# Substitutions in a minibinder against acetoacetyl-CoA reductase

A tyrosine, able both to pack and to hydrogen-bond, lies among the polar and greasy side chains of this site on acetoacetyl-CoA reductase from Alphaproteobacteria. The binder is a helical protein of 72 residues.

Target sequence: MARVALVTGGTRGIGAAIAKKLKEAGYKAVVCDVVEDQLKAFTAETGIPGYKIDVSSHADVAEGVKRIEAEQGPIDILVNNAGITRDSIMVKMTREKNWDPVIAVNLGSVFNTCNLVLPGMNARKWGRIVNISSMNGQRGQIGQANYCASKAGVIGYSRAIALEAARNGVTINVICPGFIKTEMTAAMPPEVLEGAVKQIPLGRIGMPDDIANGVVFLASESAAWITGHTLSINGGQFME

Starting binder: SQYAEFFASLSREDQNLILAGPMQDFAFHYDLPPEELESGSAPPSILEDYRNHLEFLQELKRERREAKRAAQ

Co-folded model of the target and the binder:
């Protein structure tokens, strides 16, 4: 039976590309998101089942995981991609508008999904978790103290749970995407993009599939000896 | 779009700064065309986050201008 792969924030952008690539690779891909119309459109386009889950709610994730596993089978591959931004210069940030929402979604959701999915992976002695961080969680970015904290926190969190899960044949890795093409970059004048491209040694902005290919590899049997790793996929723009 | 016009009004240095982080990360999570955000047809929660994004970009522009004056 095909392994079930759950992608959070999976209806658009990088998340959608990941879900489609996992399906193309022969996995039983499922997605979750918070916007019902986006879920329905994605399922109609791709045939990939969608579930409305607020990943920042531990209770909502518990109910959603139970439903996914009853309808689709045990979750063997988990891709944590859901995220938000609430940028501000740090001294002007507020807990309510900026800090708490970003921590709850970008970091708290990774705890919620892993906390509820990992026990089953451990019991079955097989699992793959791929957590999507960001190049800016590695290097920092003005206005993004909250976002960078959450994305760097995903790296540290992933290392700890990778050590705990290893004895059960479960691997846990992080991908840090660089500058990826979006609807917003497609709308920008070419000369605006030229400056950003010059900072990328491979000479182009990345595509969502550049990230999705990395996810599929880390989810595969061939990646069984890779765990606790942070994989930068950014065209050479940032190295650590 | 109004977003694109705002970007065109920035110095090349500020364009690169914003593209490398704030715009890149907003776009990763909300991957919608600027026209849809500007028309108000996007979901209300996404529109709220877009307003936060615009407020931050204006703040960053002001702070960069002040820093340049202080350095002269």

All structures, and all verdicts on whether binding rises, falls or holds, are computed rather than measured. Each mutant is made from, and compared with, the best design so far. Substituted residues are the binder's, and the partners they contact are the target's.

Mutant 1. Binder Pro22 rests against target Gln141, while Arg64 has no lasting contact. What would you expect from Pro22Leu with Arg64Trp?

Result: Expect much stronger binding; both substitutions are kept. Leu22 reaches Asp87, Gly143 and Gln144 as well as Gln141, and binder Tyr3 shifts onto Ile89 and Val91. Trp64 stays off the target, so fuller packing at 22 is the likelier cause.

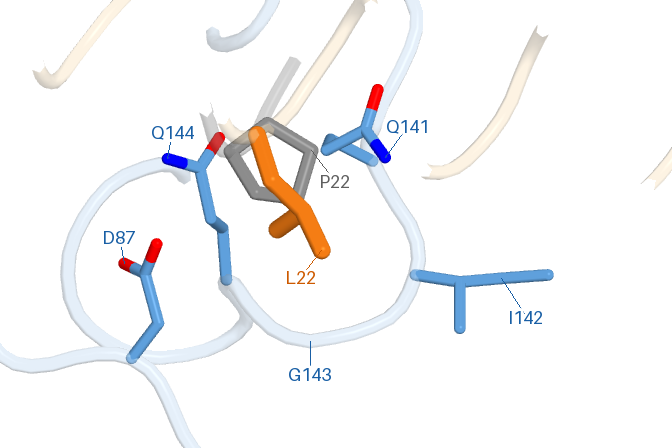
Pro22Leu beside target Asp87 and Gln141 to Gln144, with the old side chain gray, the new one orange and target residues blue. Only one of the repeated predictions is pictured each time, with dashes for its possible hydrogen bonds; the discussion ignores those that don't recur across predictions.

Mutant 2. Phe6 touches Ile142, and Phe56 lies across Asp87, Ser88, Ile89 and Gly143. Is it true that Phe6Trp with Phe56His would leave binding unaffected?

Result: No, predicted binding drops sharply. The model finds no reliable placement for the binder, so contacts cannot explain the loss.

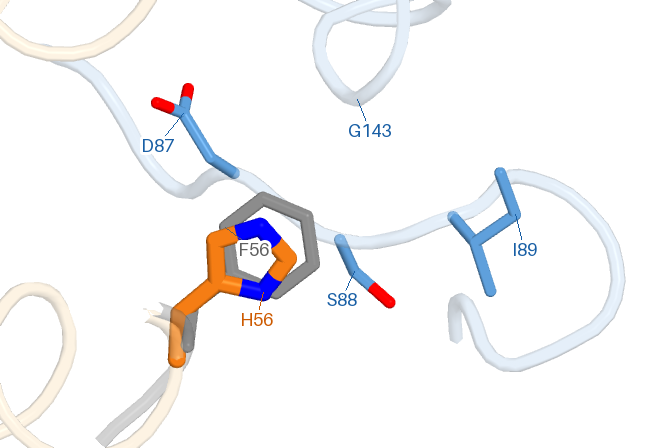
Phe56His with target Asp87, Ser88, Ile89 and Gly143.

Mutant 3. Asn52 grazes Arg86 and Lys97, and Leu60 sits against Ile89. Would Asn52Leu with Leu60His make a stronger or weaker binder?

Result: Much weaker, by prediction. Leu52 only brushes Asp87, and His60 meets Pro189 instead of Ile89. Losing hydrophobic cover on Ile89 may be the cost.

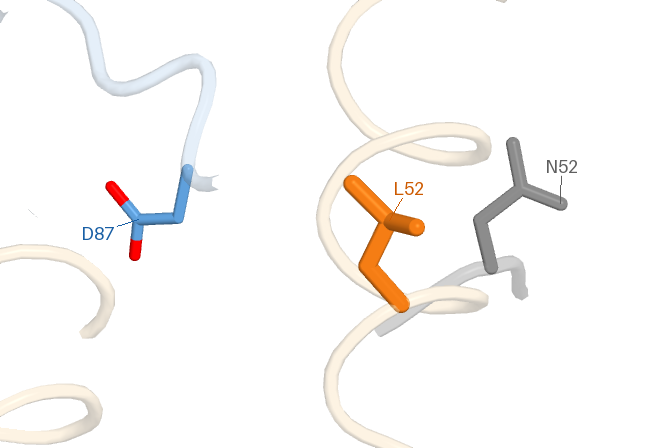
Asn52Leu near target Asp87, with the old binder laid onto the new pose.

Mutant 4. Leu32 leans on target Arg12, and Leu37 on Met184. What would you expect from Leu32Thr with Leu37Ile?

Result: Expect stronger binding; both are carried forward. Thr32 hydrogen-bonds to Arg12, and Ile37 eases away from Met184 as binder Tyr50 settles against it. A hydroxyl plausibly suits the arginine better than leucine does, though neither substitution is tested alone.

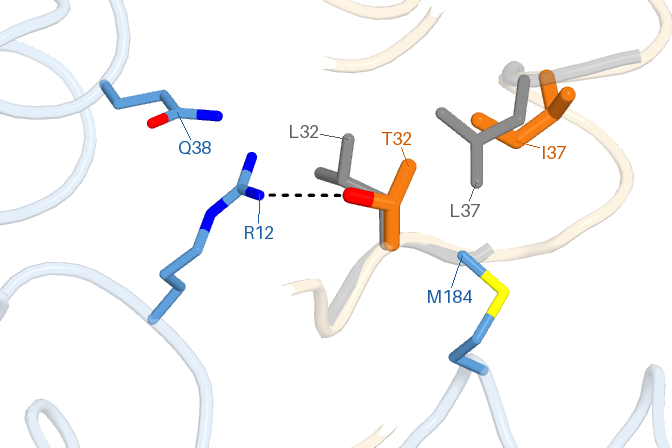
Leu32Thr and Leu37Ile with target Arg12, Gln38 and Met184.

Mutant 5. Leu22 nestles between Asp87 and the Gln141 loop; Ala27 touches Met184 and hydrogen-bonds through its backbone to Thr182. Would Leu22Ala with Ala27Asn leave binding unaffected?

Result: No, computed binding falls steeply, and no trustworthy pose emerges. Lost packing at 22 or crowding at 27 could be responsible, but both are guesses.

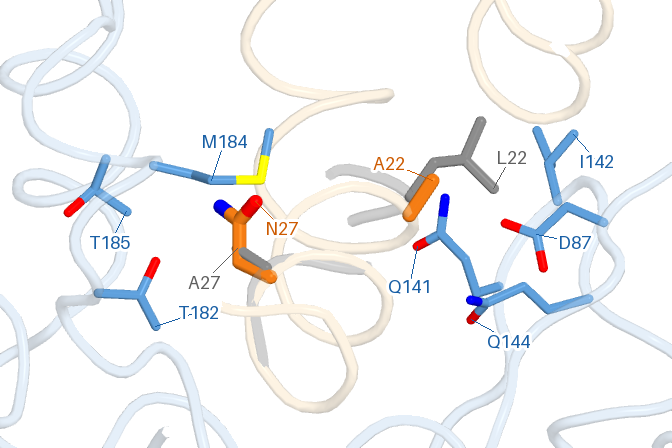
Leu22Ala and Ala27Asn with target Asp87, Gln141, Thr182 and Met184.

Mutant 6. The Gly21 backbone hydrogen-bonds to Asn136, and Phe26 presses on Met184. Would you call Gly21Thr with Phe26Gln stronger or weaker?

Result: Far weaker in the model. The binder cannot be placed with confidence, which leaves the cause open.

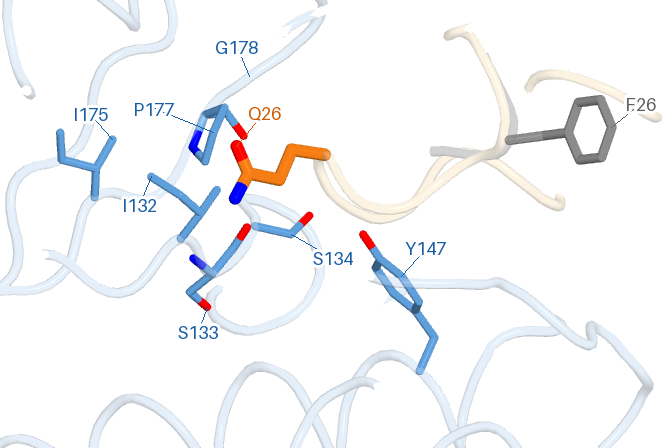
Phe26Gln, laid onto the earlier design's pose, near target Ile132, Ser134, Tyr147 and Pro177.

Mutant 7. Phe26 contacts Met184, while Phe28 sits among target Ile14, Ile132, Pro177 and Ile180. What would you expect from Phe26Ala with Phe28Arg?

Result: Expect much weaker binding. Ala26 loses Met184. Arg28 keeps Ile14 and hydrogen-bonds to the Ser133 backbone, but approaches Lys151. A positive charge in a greasy pocket, beside another positive charge, probably compounds the lost packing.

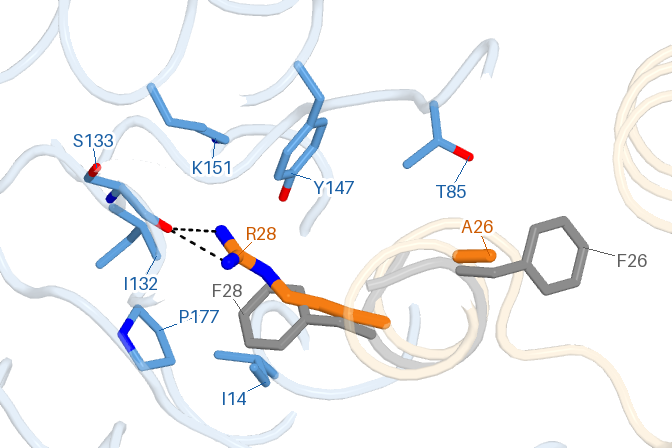
Phe28Arg and Phe26Ala with target Ile14, Thr85, Ser133 and Lys151.

Mutant 8. Met23 lies on Met188 and Pro189; Asp31 hydrogen-bonds to the backbones of target Gly13 and Glu183. Is binding unaffected by Met23Tyr with Asp31His?

Result: No, it is predicted to drop. Tyr23 keeps the same partners, whereas His31 trades those bonds for one to the target's Arg12 backbone. The missing carboxylate, a good acceptor for backbone amides, is the likelier problem.

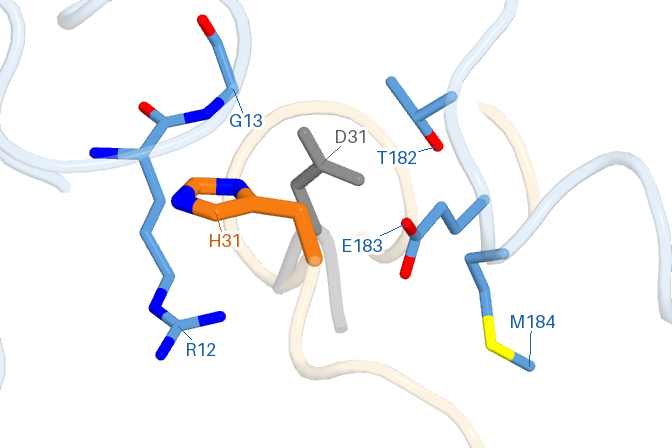
Asp31His with target Arg12, Gly13, Thr182 and Glu183.

Mutant 9. Asn16 hydrogen-bonds to Glu191 and touches Val192, and Tyr50 covers Met184. Would Asn16His with Tyr50Lys bind more strongly or more weakly?

Result: Much more weakly, as modelled. Without a dependable pose, the loss cannot be traced to either substitution.

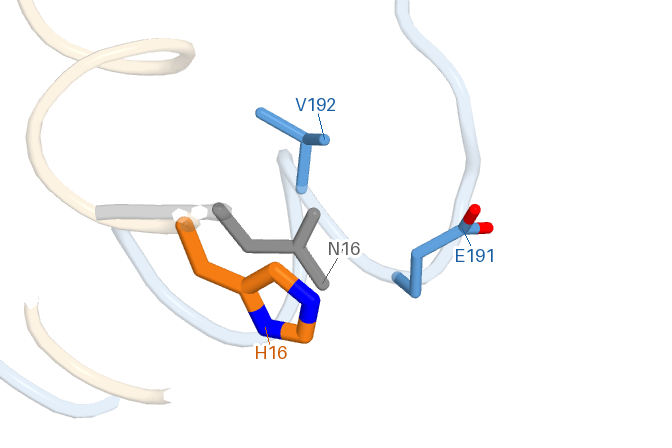
Asn16His with target Glu191 and Val192.

Mutant 10. Ile18 lies against Ile142 and bonds through its backbone to Gln141, which Leu22 also touches. What would you expect from Ile18Arg with Leu22Asn?

Result: Expect a large loss of binding. Asn22 hydrogen-bonds to Asp87, Gln141 and the Ile142 backbone. Arg18 retains its backbone bond, but both it and binder Phe6 lose Ile142. Uncovering that hydrophobic side chain may be what hurts.

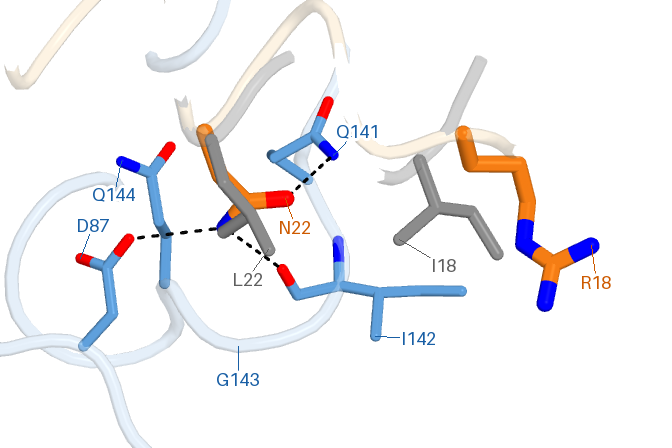
Leu22Asn and Ile18Arg with target Asp87, Gln141 and Ile142.

Mutant 11. Neither Gln15 nor Leu54, both in binder helices, touches the target consistently. Is it true that Gln15Leu with Leu54Gln would leave binding unaffected?

Result: No, predicted binding rises, and both are kept. The new residues also lack steady partners, so contacts do not explain the gain.

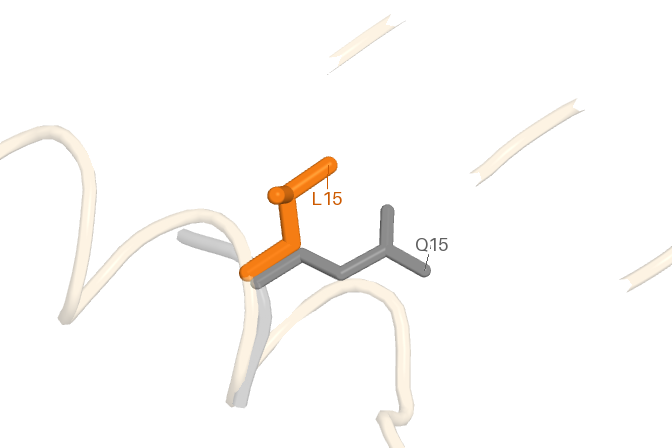
Gln15Leu, with no target residue near enough to draw.

Mutant 12. Asp25 hydrogen-bonds to Ser134, Asn136, Gln144 and Tyr147, and Phe56 covers Asp87 to Ile89 and Gly143. Is Asp25Ile with Phe56Tyr stronger or weaker?

Result: Weaker, by computation. Ile25 packs in the same place without those hydrogen bonds, which probably suits the polar pocket less. Tyr56 bonds to the Ile89 backbone but gives up packing on Ile89 and Gly143.

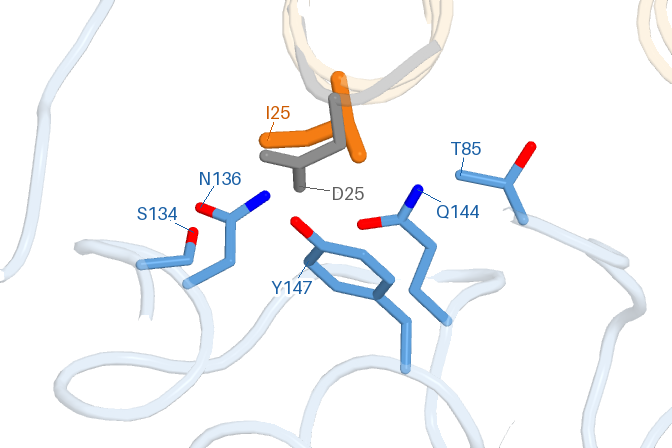
Asp25Ile with target Ser134, Asn136, Gln144 and Tyr147.

Mutant 13. Gln24 rests on Gly178 and Phe179, and Phe28 on target Ile14, Ile132 and Pro177. What would you expect from Gln24Val with Phe28Ile?

Result: Expect roughly unchanged binding; the pair is not adopted. Val24 meets Phe179 and Met188, and Ile28 meets Ile180. This new hydrophobic packing may offset the losses, which include binder Asp25's bonds to Ser134 and Tyr147.

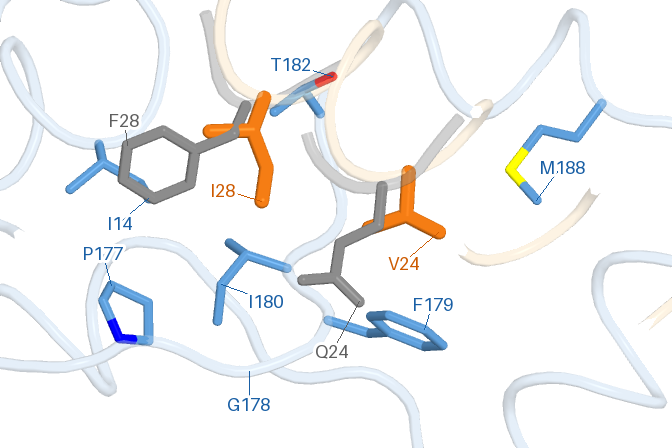
Gln24Val and Phe28Ile with target Ile14, Phe179, Ile180 and Met188.

Mutant 14. Gly21 has its backbone bond to Asn136, while Pro33 skims target Arg12 and Glu183. Would Gly21Thr with Pro33Tyr leave binding as it is?

Result: No, modelled binding drops greatly. Tyr33 packs against Glu183. Thr21 meets Gln141 and Phe179 but loses Asn136, and binder Ile18 and Leu22 lose contacts with Gln141. A side chain at 21 seems to displace its neighbours.

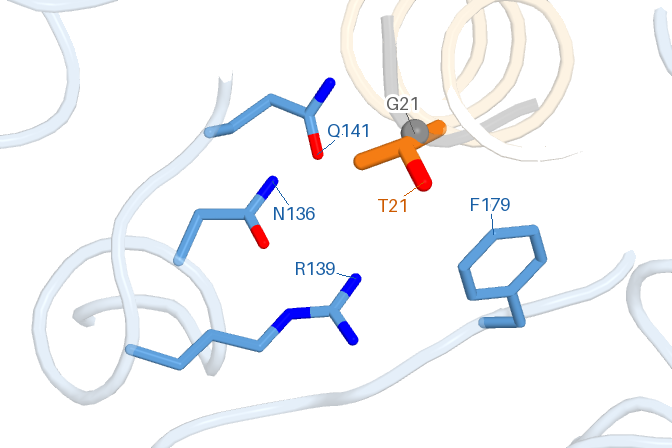
Gly21Thr with target Asn136, Arg139, Gln141 and Phe179.

Mutant 15. Leu17 touches Gln199; Tyr30 lies on Ile84 and hydrogen-bonds to Arg86. Would Leu17Glu with Tyr30Phe make a stronger or weaker binder?

Result: Weaker, the prediction says. Glu17 has no stable partner, and Phe30, lacking the hydroxyl, leaves Arg86 and Ile84 for Met184. Either loss could account for the decline.

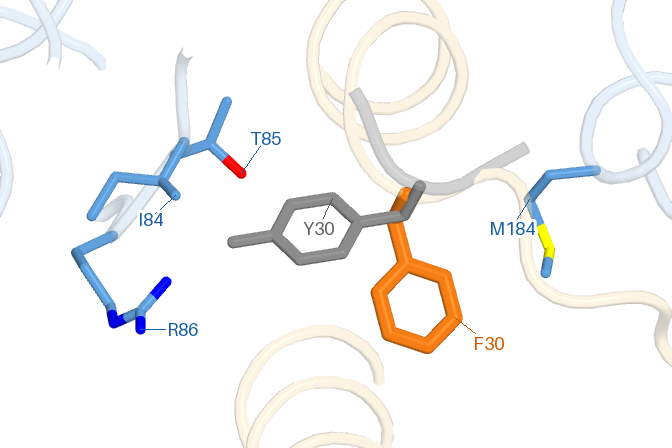
Tyr30Phe with target Ile84, Arg86 and Met184.

Mutant 16. Leu22 packs between Asp87 and the Gln141 loop, and Asp31 bridges target Gly13 and Glu183. What would you expect from Leu22Tyr with Asp31Val?

Result: Expect far weaker binding. Tyr22 adds bonds to the Ile142 and Gly143 backbones, but binder Phe56 loses Ile89 and Gly143. Val31 packs without hydrogen bonds. Crowding at 22 and the broken bridge may both contribute.

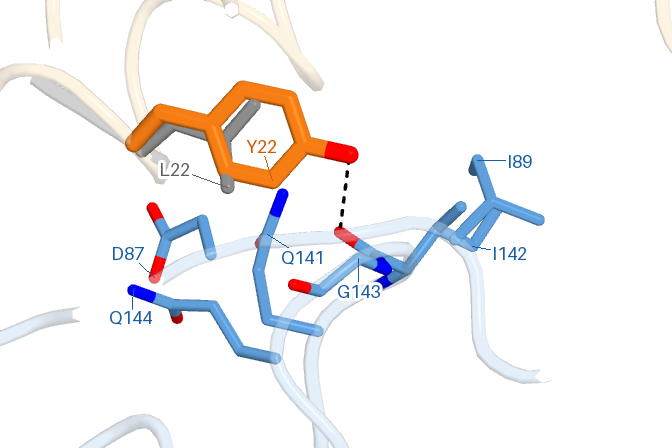
Leu22Tyr with target Asp87, Ile89, Ile142 and Gly143.

Mutant 17. Leu22 still sits by Asp87 and Gln141, and Pro43 touches target Val35. Is it true that Leu22Asn with Pro43Asp would leave binding unaffected?

Result: Yes, predicted binding is essentially unaffected, and the best design so far stands. Asp43 keeps Val35, and Asn22 repeats its hydrogen bonds from mutant 10. They apparently make up for leucine's packing, which points to Ile18Arg as the main liability in that earlier pair.

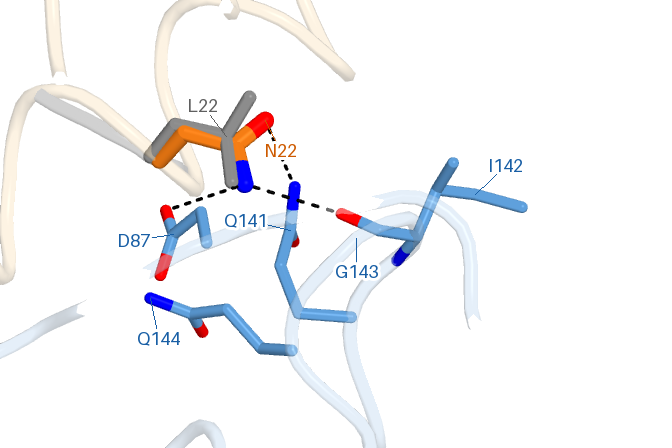
Leu22Asn with target Asp87 and Gln141 to Gln144.

Mutant 18. Phe26 and Ala27 both touch Met184, and the Ala27 backbone bonds to Thr182. Would you call Phe26Ser with Ala27Val stronger or weaker?

Result: Much weaker, as computed. Neither new residue holds a contact, and binder Asp25 loses its bond to Tyr147. Removing the ring while adding a branched neighbour probably unseats this part of the helix.

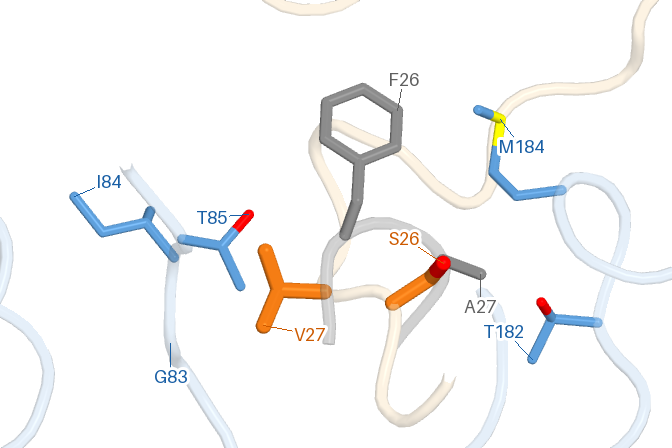
Ala27Val and Phe26Ser near target Ile84, Thr182 and Met184, with the old binder laid onto the new pose.

The best design overall carries Gln15Leu, Pro22Leu, Leu32Thr, Leu37Ile, Leu54Gln and Arg64Trp. It is predicted to bind far better than the start, with a confidently modelled interface.

Final binder: SQYAEFFASLSREDLNLILAGLMQDFAFHYDTPPEEIESGSAPPSILEDYRNHQEFLQELKREWREAKRAAQ

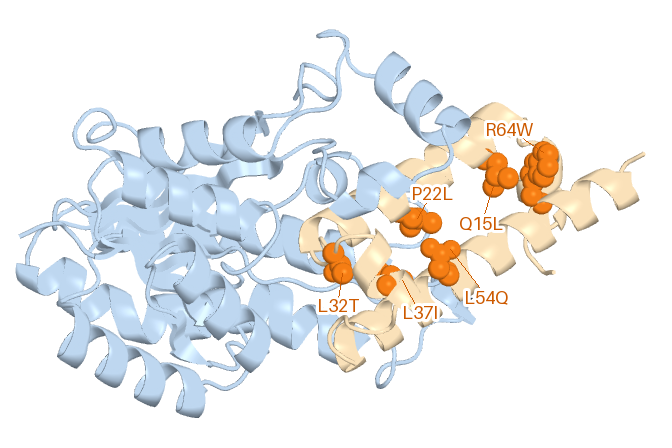
The final complex, with the target pale blue, the binder pale orange and side chains that differ from the start as orange spheres.

The predictions favor an interface carried by the binder's second helix and the loop after it, although paired substitutions make each preference an inference. They favor hydrophobic side chains at binder 18 against target Ile142, at 26 against Met184, and at 28 near Ile14 and Ile180, where phenylalanine or isoleucine serves. Position 22 accepts leucine for packing or asparagine for hydrogen bonding. From the fourth helix, Tyr50 covers target Met184, while Phe56 and Leu60 cover Ile89.

Among the binder's polar residues, the predictions favor Asp25 beside target Tyr147, Tyr30 reaching Arg86, and Asp31 bridging the Gly13 and Glu183 backbones. They argue against enlarging binder Gly21 or Ala27, shrinking Phe26, placing arginine at 18 or 28, and giving up either aspartate.